# Side-chain replacements in a minibinder against a bacterial M67 family metallopeptidase

Target, a bacterial M67 family metallopeptidase: MSRATIRRASLDAIVAHAEREFPHECCGFIIGNDSSEEVRPIANIQDRKHAEDPAAFPRDARTAFLMEPKEHLAVLNEIDRRQLALRIVYHSHPDHEAYFSETDRAQACSFDPSEPDYPDTAYVVLSIRAARFVRAAAFVWDPTAREFVESPLEVE

Starting minibinder: NKEIEIGLELLKDQQKKNPDLALIYDALEKAPKGEATEDESTIVAVLIVIYRKFLKRKGIKKYLQ

Computed backbone of the complex, before any changes:
Amino acid sequence: MSRATIRRASLDAIVAHAEREFPHECCGFIIGNDSSEEVRPIANIQDRKHAEDPAAFPRDARTAFLMEPKEHLAVLNEIDRRQLALRIVYHSHPDHEAYFSETDRAQACSFDPSEPDYPDTAYVVLSIRAARFVRAAAFVWDPTAREFVESPLEVE
Amino acid sequence: NKEIEIGLELLKDQQKKNPDLALIYDALEKAPKGEATEDESTIVAVLIVIYRKFLKRKGIKKYLQ
């Protein structure tokens, strides 16, 4: 299924998260099943990595994100323990459009550029301009085209 | 660690050289040598979780133990 959906409460929560973190990128997960949907914000450690090693990490948190590893692992373990689905991976683009960049694509395919880490998960990008939410765009993997394609994001 | 060795074998050369994946590459290279920081070890644990799902989708069940 290449259509992306999000509950209103979840959208409101990730918008608030993105506005609070402006002008830095925010990130996180939305997990759930047929009867529940839960937002899991994750700390963006990009500024820390940039400060520690600017040659290896030339971008800061204004234009990139890296999920805090313990928080990332905790969510993946929670998904497995509770037998939930990873519905959405989200992040924000401060003062830029809601597009799925080459960096976003690379990070979604850790082992093989033709095999996404989460082939059934929607990637949601939030555009925040001057600390205000502008729009969200959803990107889903098309296994036939082997591409992420923009999909309507339906609010439920 | 057998899972780390398999993960490195499946990691494409272009992914190893991609600066957008530097965090992953550093962690995967250091962990077998006992040189990973606590964060890097946690990143390897994240990748193992993702990698097990990848192997399951490809039907390579002997690596899921």

All structures and binding effects described here are predicted by computation, and none has been measured.

## The middle of helix 3 and helix 2

Step 1 makes the replacement V46R in the middle of binder helix 3, where valine rests against H72 and L73 of a target helix. Predicted affinity decreases sharply, and the starting design remains the parent sequence. The variant cannot be placed reliably on the target, so the arginine's contacts are unknown. A long, charged side chain probably cannot be accommodated where a small nonpolar one fits.

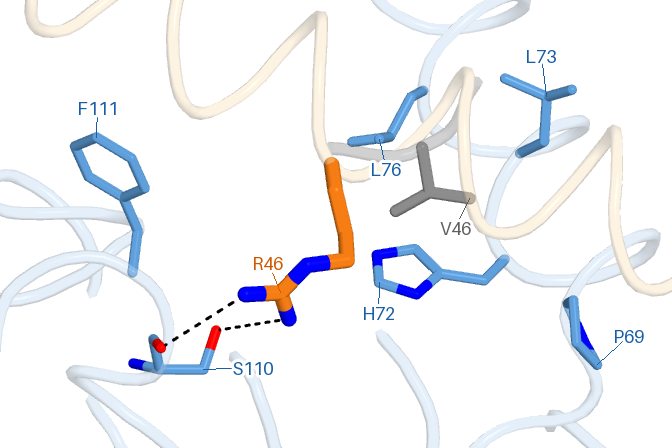
Binder replacement V46R, with the old side chain in gray, the new one in orange and target residues, including H72, L73 and L76, in blue. Throughout, dashed lines are the polar contacts of just the one model drawn; only those that persist from model to model count as bonds in the text.

Step 2 introduces I24Y in binder helix 2, where isoleucine only grazes the target's S110. The modelled interface improves, and I24Y enters the parent sequence. The tyrosine makes similarly faint contact, now with target L66. Its larger ring may fill space at the edge of the interface, but the contacts do not explain the gain.

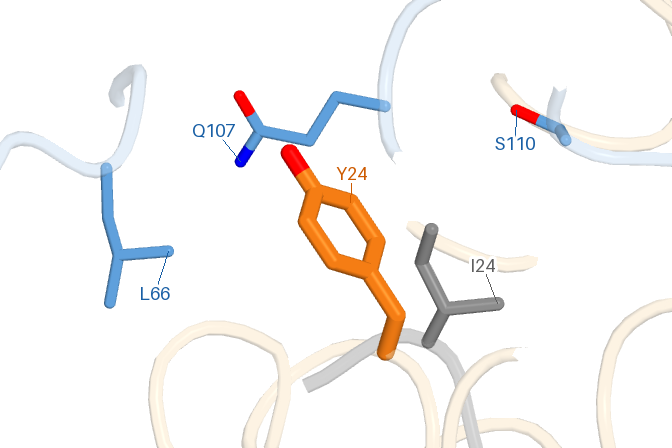
Binder replacement I24Y beside target L66, Q107 and S110.

## The charged ends of helix 3

In step 3, D39E lengthens an acidic residue early in binder helix 3. The aspartate forms a salt bridge with target R48, touches P69 and lies near the like-charged E68. Predicted affinity is essentially unchanged, so the binder keeps D39. Glutamate reaches target K49 as well as R48, but that attraction may be offset by the cost of ordering a more flexible side chain.

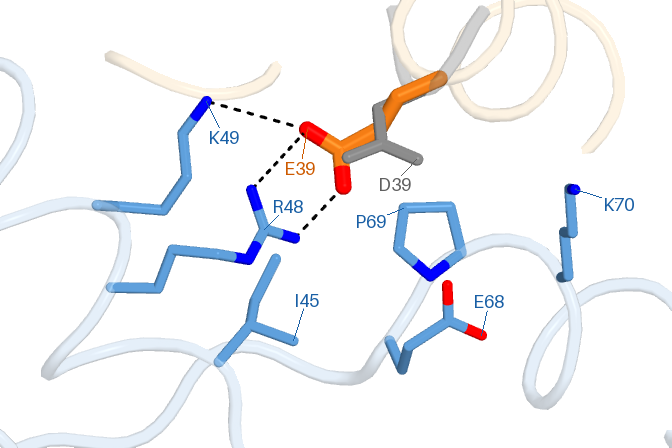
Binder replacement D39E among target R48, K49, E68 and P69.

Step 4 applies K53R+R57K toward the other end of the helix. Binder K53 pairs with target D80, while binder R57 hydrogen-bonds to the target backbone at P116 and D117 and leans on P119. The variant is level with the parent sequence by the score and is not retained. R53 keeps the salt bridge and adds contact with target Y118, K57 keeps only P119, and binder Q14 gains contact with target P113. Both positions stay positive, which may be why the pair is tolerated.

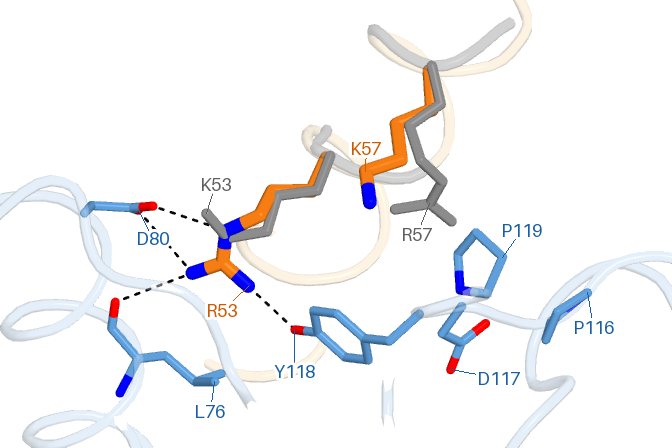
Binder replacements K53R+R57K with target D80 and P116 through P119.

## The nonpolar face and its helix 2 border

Step 5 tests L10V in binder helix 1, at a leucine that just brushes F111 of a target loop. The modelled interface neither improves nor deteriorates, and L10 stays. Valine is equally marginal against the ring, suggesting that there is little packing to lose here in this parent sequence.

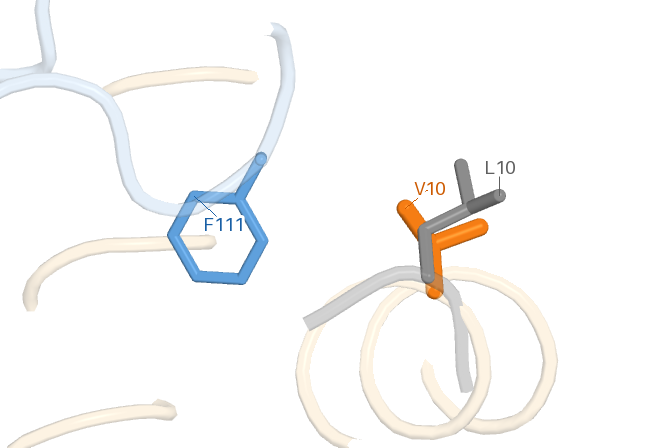
Binder replacement L10V next to target F111.

Step 6 combines D20E+L23Y in helix 2. Binder D20 forms a salt bridge with target R59 and a hydrogen bond with T103, and binder L23 lies against target F57 and L66. Predicted affinity holds steady, and neither replacement is carried forward. E20 still touches T103 but loses the polar bonds, while Y23 additionally reaches target K49. Binder N18 and F54 also gain contact with target A106 and D112, respectively. Added packing may balance the lost bonds, although the individual effects cannot be separated.

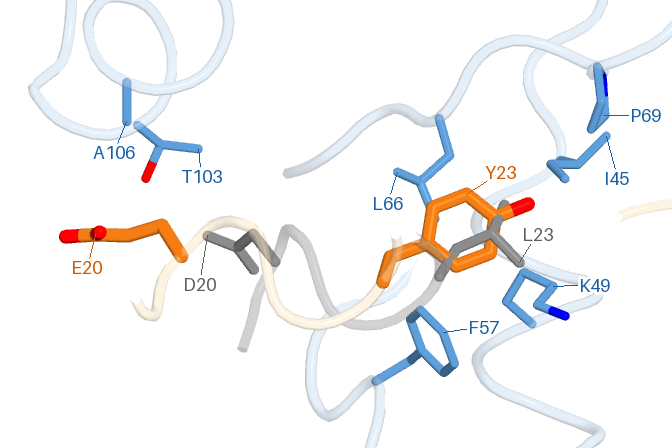
Binder replacements D20E+L23Y near target K49, F57, L66 and T103.

With V46D, step 7 returns to the binder valine that sits against target H72 and L73. The variant is expected to be a much weaker binder and is set aside. Aspartate touches the same residues and even forms a modelled hydrogen bond to the L73 backbone. Since both a large positive and a small negative side chain fare badly here, the likely common cost is stripping water from a charge at a closely packed site.

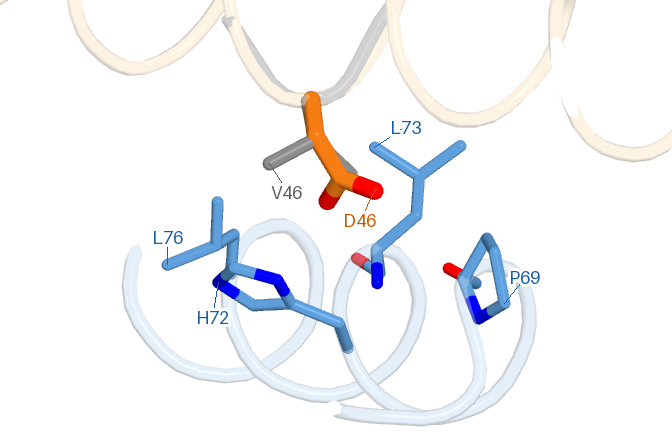
Binder replacement V46D facing target P69, H72, L73 and L76.

Step 8 makes Y51L in binder helix 3, where tyrosine lies against target F111. Predicted affinity increases, and Y51L joins I24Y in the parent sequence. Leucine keeps the F111 contact, and the other changes appear in helix 1. Binder L10 now meets F111, and binder Q14 touches target P113 and hydrogen-bonds to the backbone of target S110, although binder L11 loses its contact with S110. The smaller side chain may let this target loop settle more snugly against the binder.

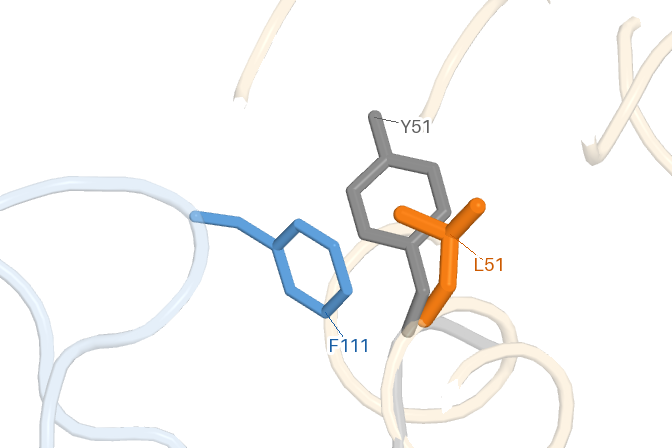
Binder replacement Y51L next to target F111.

## The salt bridges and the contacts around target F111

Step 9 applies D39E to the updated parent sequence, in which the aspartate still pairs with target R48 beside P69 and E68. This time the modelled interface deteriorates, and D39 is retained. Glutamate again bridges to target R48 and K49, but binder Q14 loses its bond to the target S110 backbone and binder E38 no longer lies against target K70. These losses elsewhere may outweigh any local benefit.

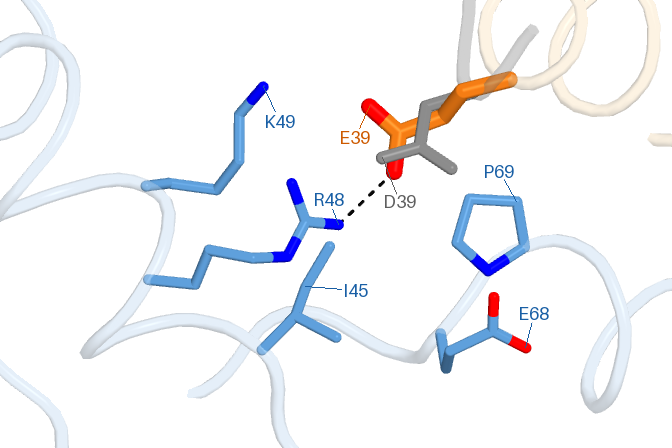
Binder replacement D39E with target R48, K49, E68 and P69.

In step 10, K53H replaces the binder lysine that forms a salt bridge with target D80. The variant is expected to bind about as well as the parent sequence, which stays unchanged. Histidine offers D80 a hydrogen bond instead, so a polar partner may be sufficient here without a full positive charge.

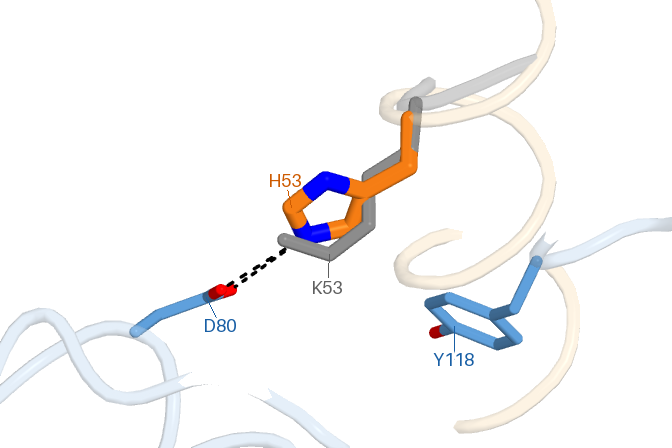
Binder replacement K53H near target D80 and Y118.

Step 11 introduces L10I at the binder leucine that has rested on target F111 since step 8. The result is inferior by the score and is dropped. Isoleucine still meets F111 and binder K58 gains a salt bridge with target D112, but the bond from binder Q14 to the target S110 backbone disappears. Branching close to the backbone may shift helix 1. Valine shares that branching and is neutral in step 5, so any such penalty would depend on the closer contact in this parent sequence.

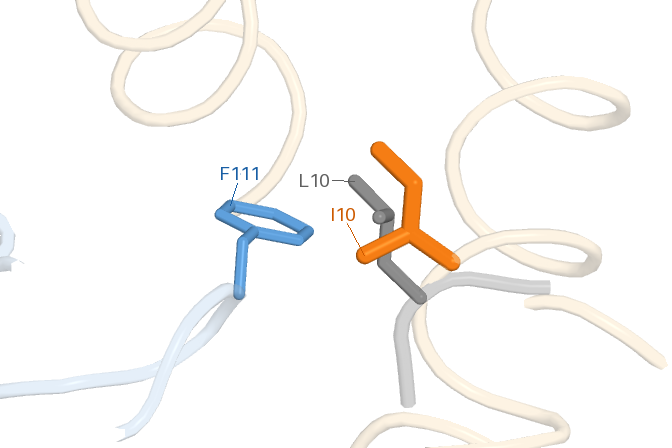
Binder replacement L10I beside target F111.

Step 12 tests E38Y early in binder helix 3, where glutamate lies along target K70 and pairs with its charge. Predicted affinity shows no clear change, and E38 remains. The tyrosine finds no lasting contact with the target. The salt bridge therefore appears to contribute little, as is common for ion pairs exposed to water.

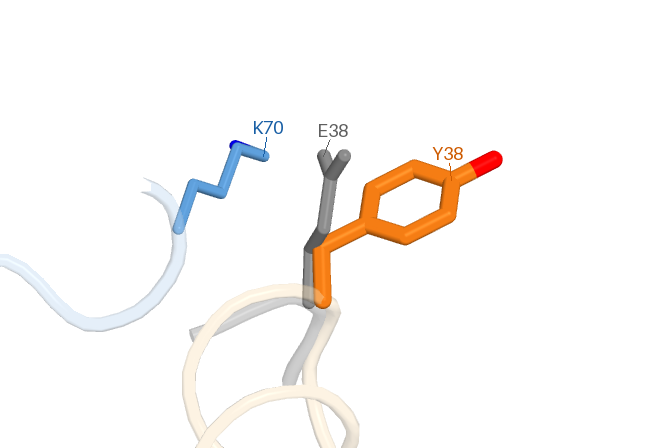
Binder replacement E38Y near target K70.

Step 13 joins I43K+L51F in helix 3, where binder I43 contacts target P69 and binder L51 contacts target F111. The modelled interface deteriorates severely, and the pair is discarded. Each new side chain keeps its predecessor's partner, but binder Q14 gives up target S110 and P113 for F111, and binder L23 loses target L66. Lysine may bring a charge into a nonpolar patch, and phenylalanine may restore the bulk removed in step 8. Neither is tested alone, so the loss cannot be assigned to either.

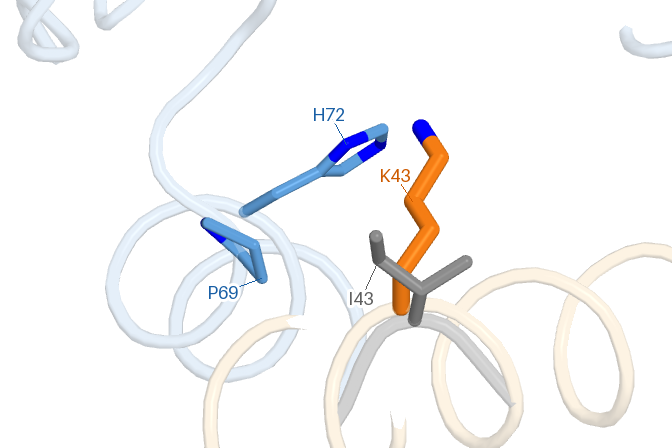
Binder replacement I43K against target P69 and H72.

In step 14, E38Q puts a neutral amide in place of the binder carboxylate paired with target K70. The variant and the parent sequence are comparable by the score, so glutamate stays. Glutamine makes only glancing contact with K70, which supports the inference that this salt bridge is dispensable.

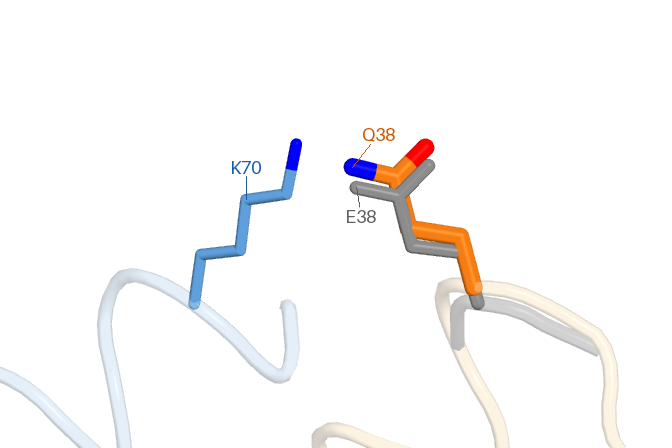
Binder replacement E38Q beside target K70.

Step 15 makes R57K on its own. Here the binder arginine pairs with target E115, hydrogen-bonds to the backbone of P116 and D117, and touches P119. Predicted affinity stays about the same, and R57 is kept. Lysine retains only the P119 contact, while binder L21 gains contact with target A106. The arginine's polar bonds may be worth little more than the bonds to water that they displace.

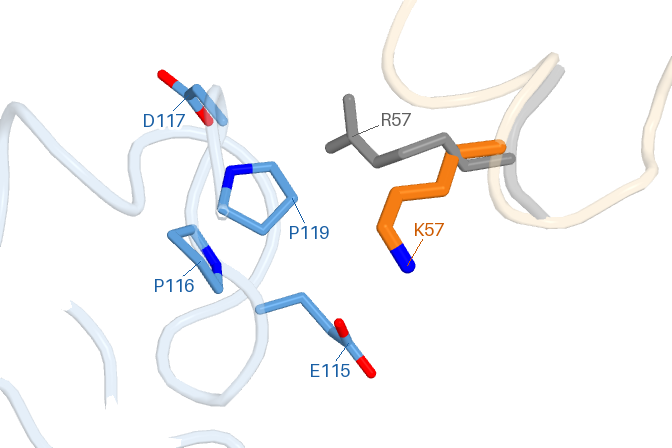
Binder replacement R57K along target E115, P116, D117 and P119.

## The turn into helix 2 and the length of helix 3

Step 16 applies N18S+D20A. Binder N18, in the loop before helix 2, touches target A106, while binder D20 now only skims target Q107. The variant is expected to be a stronger binder, and both replacements pass into the parent sequence. S18 hydrogen-bonds to Q107, and A20 rests against the same residue. Binder K17 and L21 gain contact with A106 and binder K58 pairs with target D112, whereas binder Q14 and L23 lose target P113 and L66, respectively. Smaller side chains plausibly let the turn approach the target helix, though neither replacement can be credited alone.

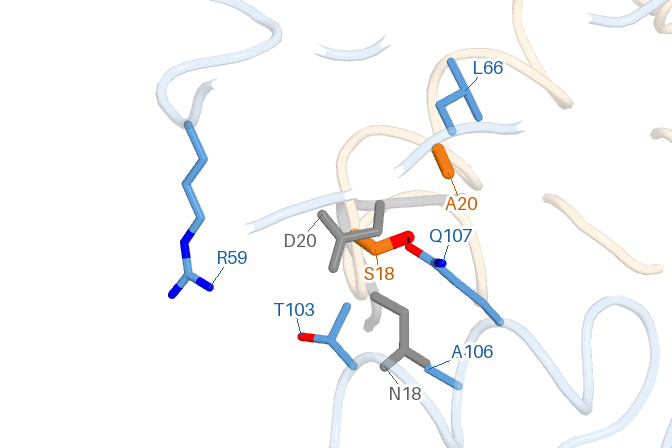
Binder replacements N18S+D20A facing target T103, A106 and Q107.

Step 17 tries D39E in this new background, with the aspartate still bridging to target R48 near P69 and E68. The modelled interface is no better or worse, and the replacement is not adopted. Glutamate once more adds a salt bridge with target K49. That bridge accompanies no gain in steps 3, 9 or 17, so its net value is probably small.

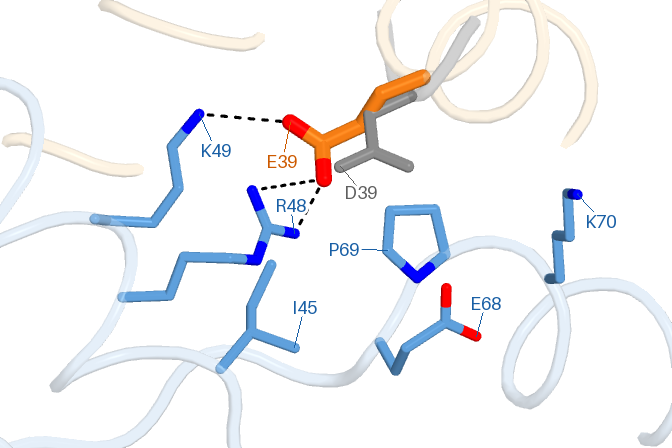
Binder replacement D39E near target R48, K49, P69 and K70.

In step 18, A45I enlarges a binder alanine in helix 3 that faces target L73. Predicted affinity decreases, and A45 stays. Isoleucine still contacts L73, but binder S18 loses target Q107 and binder Q14 loses its bond to the target S110 backbone. New contacts from binder Q14 and K58 to target P113 and E115, respectively, evidently do not compensate. The added bulk may tilt the binder enough to disturb distant hydrogen bonds.

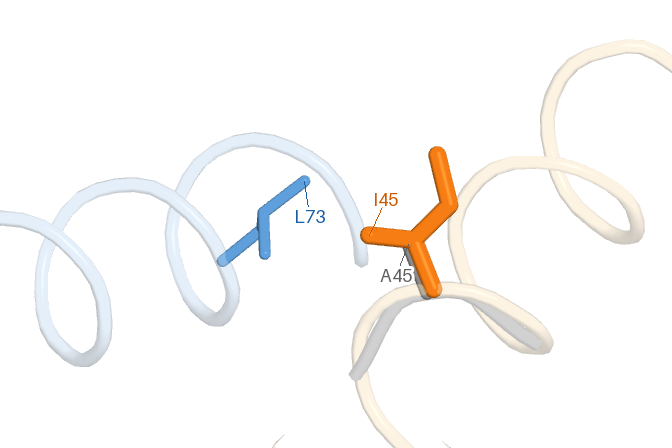
Binder replacement A45I against target L73.

Step 19 combines P19E+I50L. Binder P19, at the start of helix 2, touches target F57, and binder I50, in helix 3, nestles among target L76, F111, D117 and Y118. Predicted affinity is little changed, and the parent sequence stands. E19 keeps F57, adds target P58 and R59, and hydrogen-bonds to target Q46 and the R59 backbone. L50 loses D117, binder S18 loses its hydrogen bond to target Q107, and binder L47 leaves F111. The gains and losses may cancel.

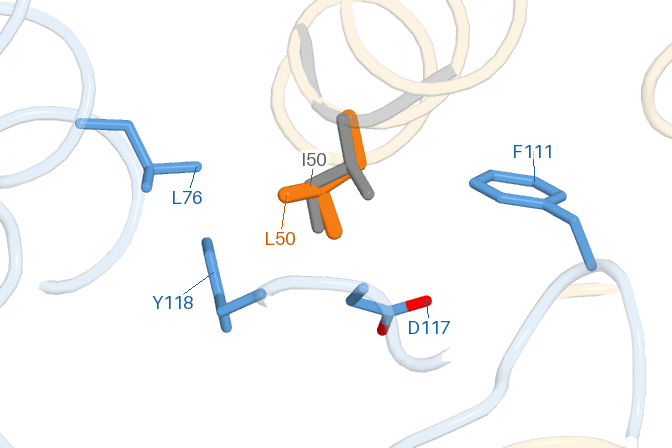
Binder replacement I50L among target L76, F111, D117 and Y118.

## The whole interface

The best design of the series carries N18S+D20A+I24Y+Y51L. It is far superior to the starting design by the score, and its interface is predicted with confidence.

Its sequence: NKEIEIGLELLKDQQKKSPALALYYDALEKAPKGEATEDESTIVAVLIVILRKFLKRKGIKKYLQ

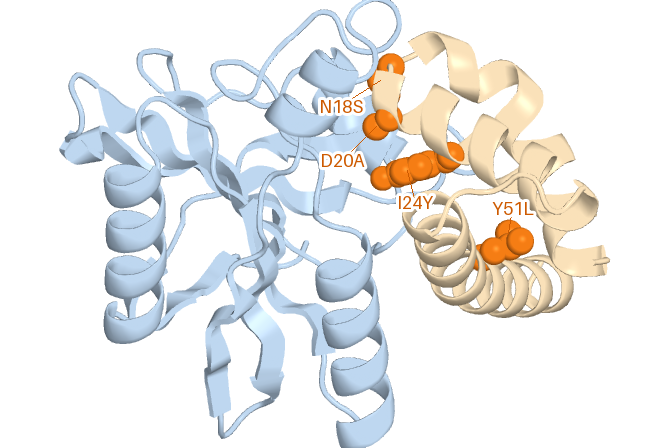
The final complex, with the target in pale blue, the binder in pale orange and the side chains that differ from the start as orange spheres.

The predictions favor a largely nonpolar face on binder helix 3. Binder T42, I43, A45, V46 and V49 cover the target helix from P69 to L76, while binder L47, I50, L51 and F54 join L10 and L11 around target F111. Position 46 favors valine over either charge, position 45 alanine over isoleucine, and position 51 leucine over tyrosine. With L51 present, position 10 favors leucine over isoleucine.

Around the turn and helix 2, the predictions favor the small pair S18 and A20 against target Q107, along with tyrosine at binder position 24. The hydrogen bond from binder Q14 to the target S110 backbone appears worth preserving, since several inferior variants lose it, although Q14 itself is never replaced.

The binder's charged positions are more permissive. Position 38 tolerates neutral residues, 53 accepts histidine and 57 accepts lysine, while glutamate at 39 offers no advantage over aspartate. The changes to avoid are a charge at position 46, added bulk at position 45 and the combination I43K+L51F. Overall, predicted affinity for this target appears to depend more on well-sized side chains than on additional salt bridges.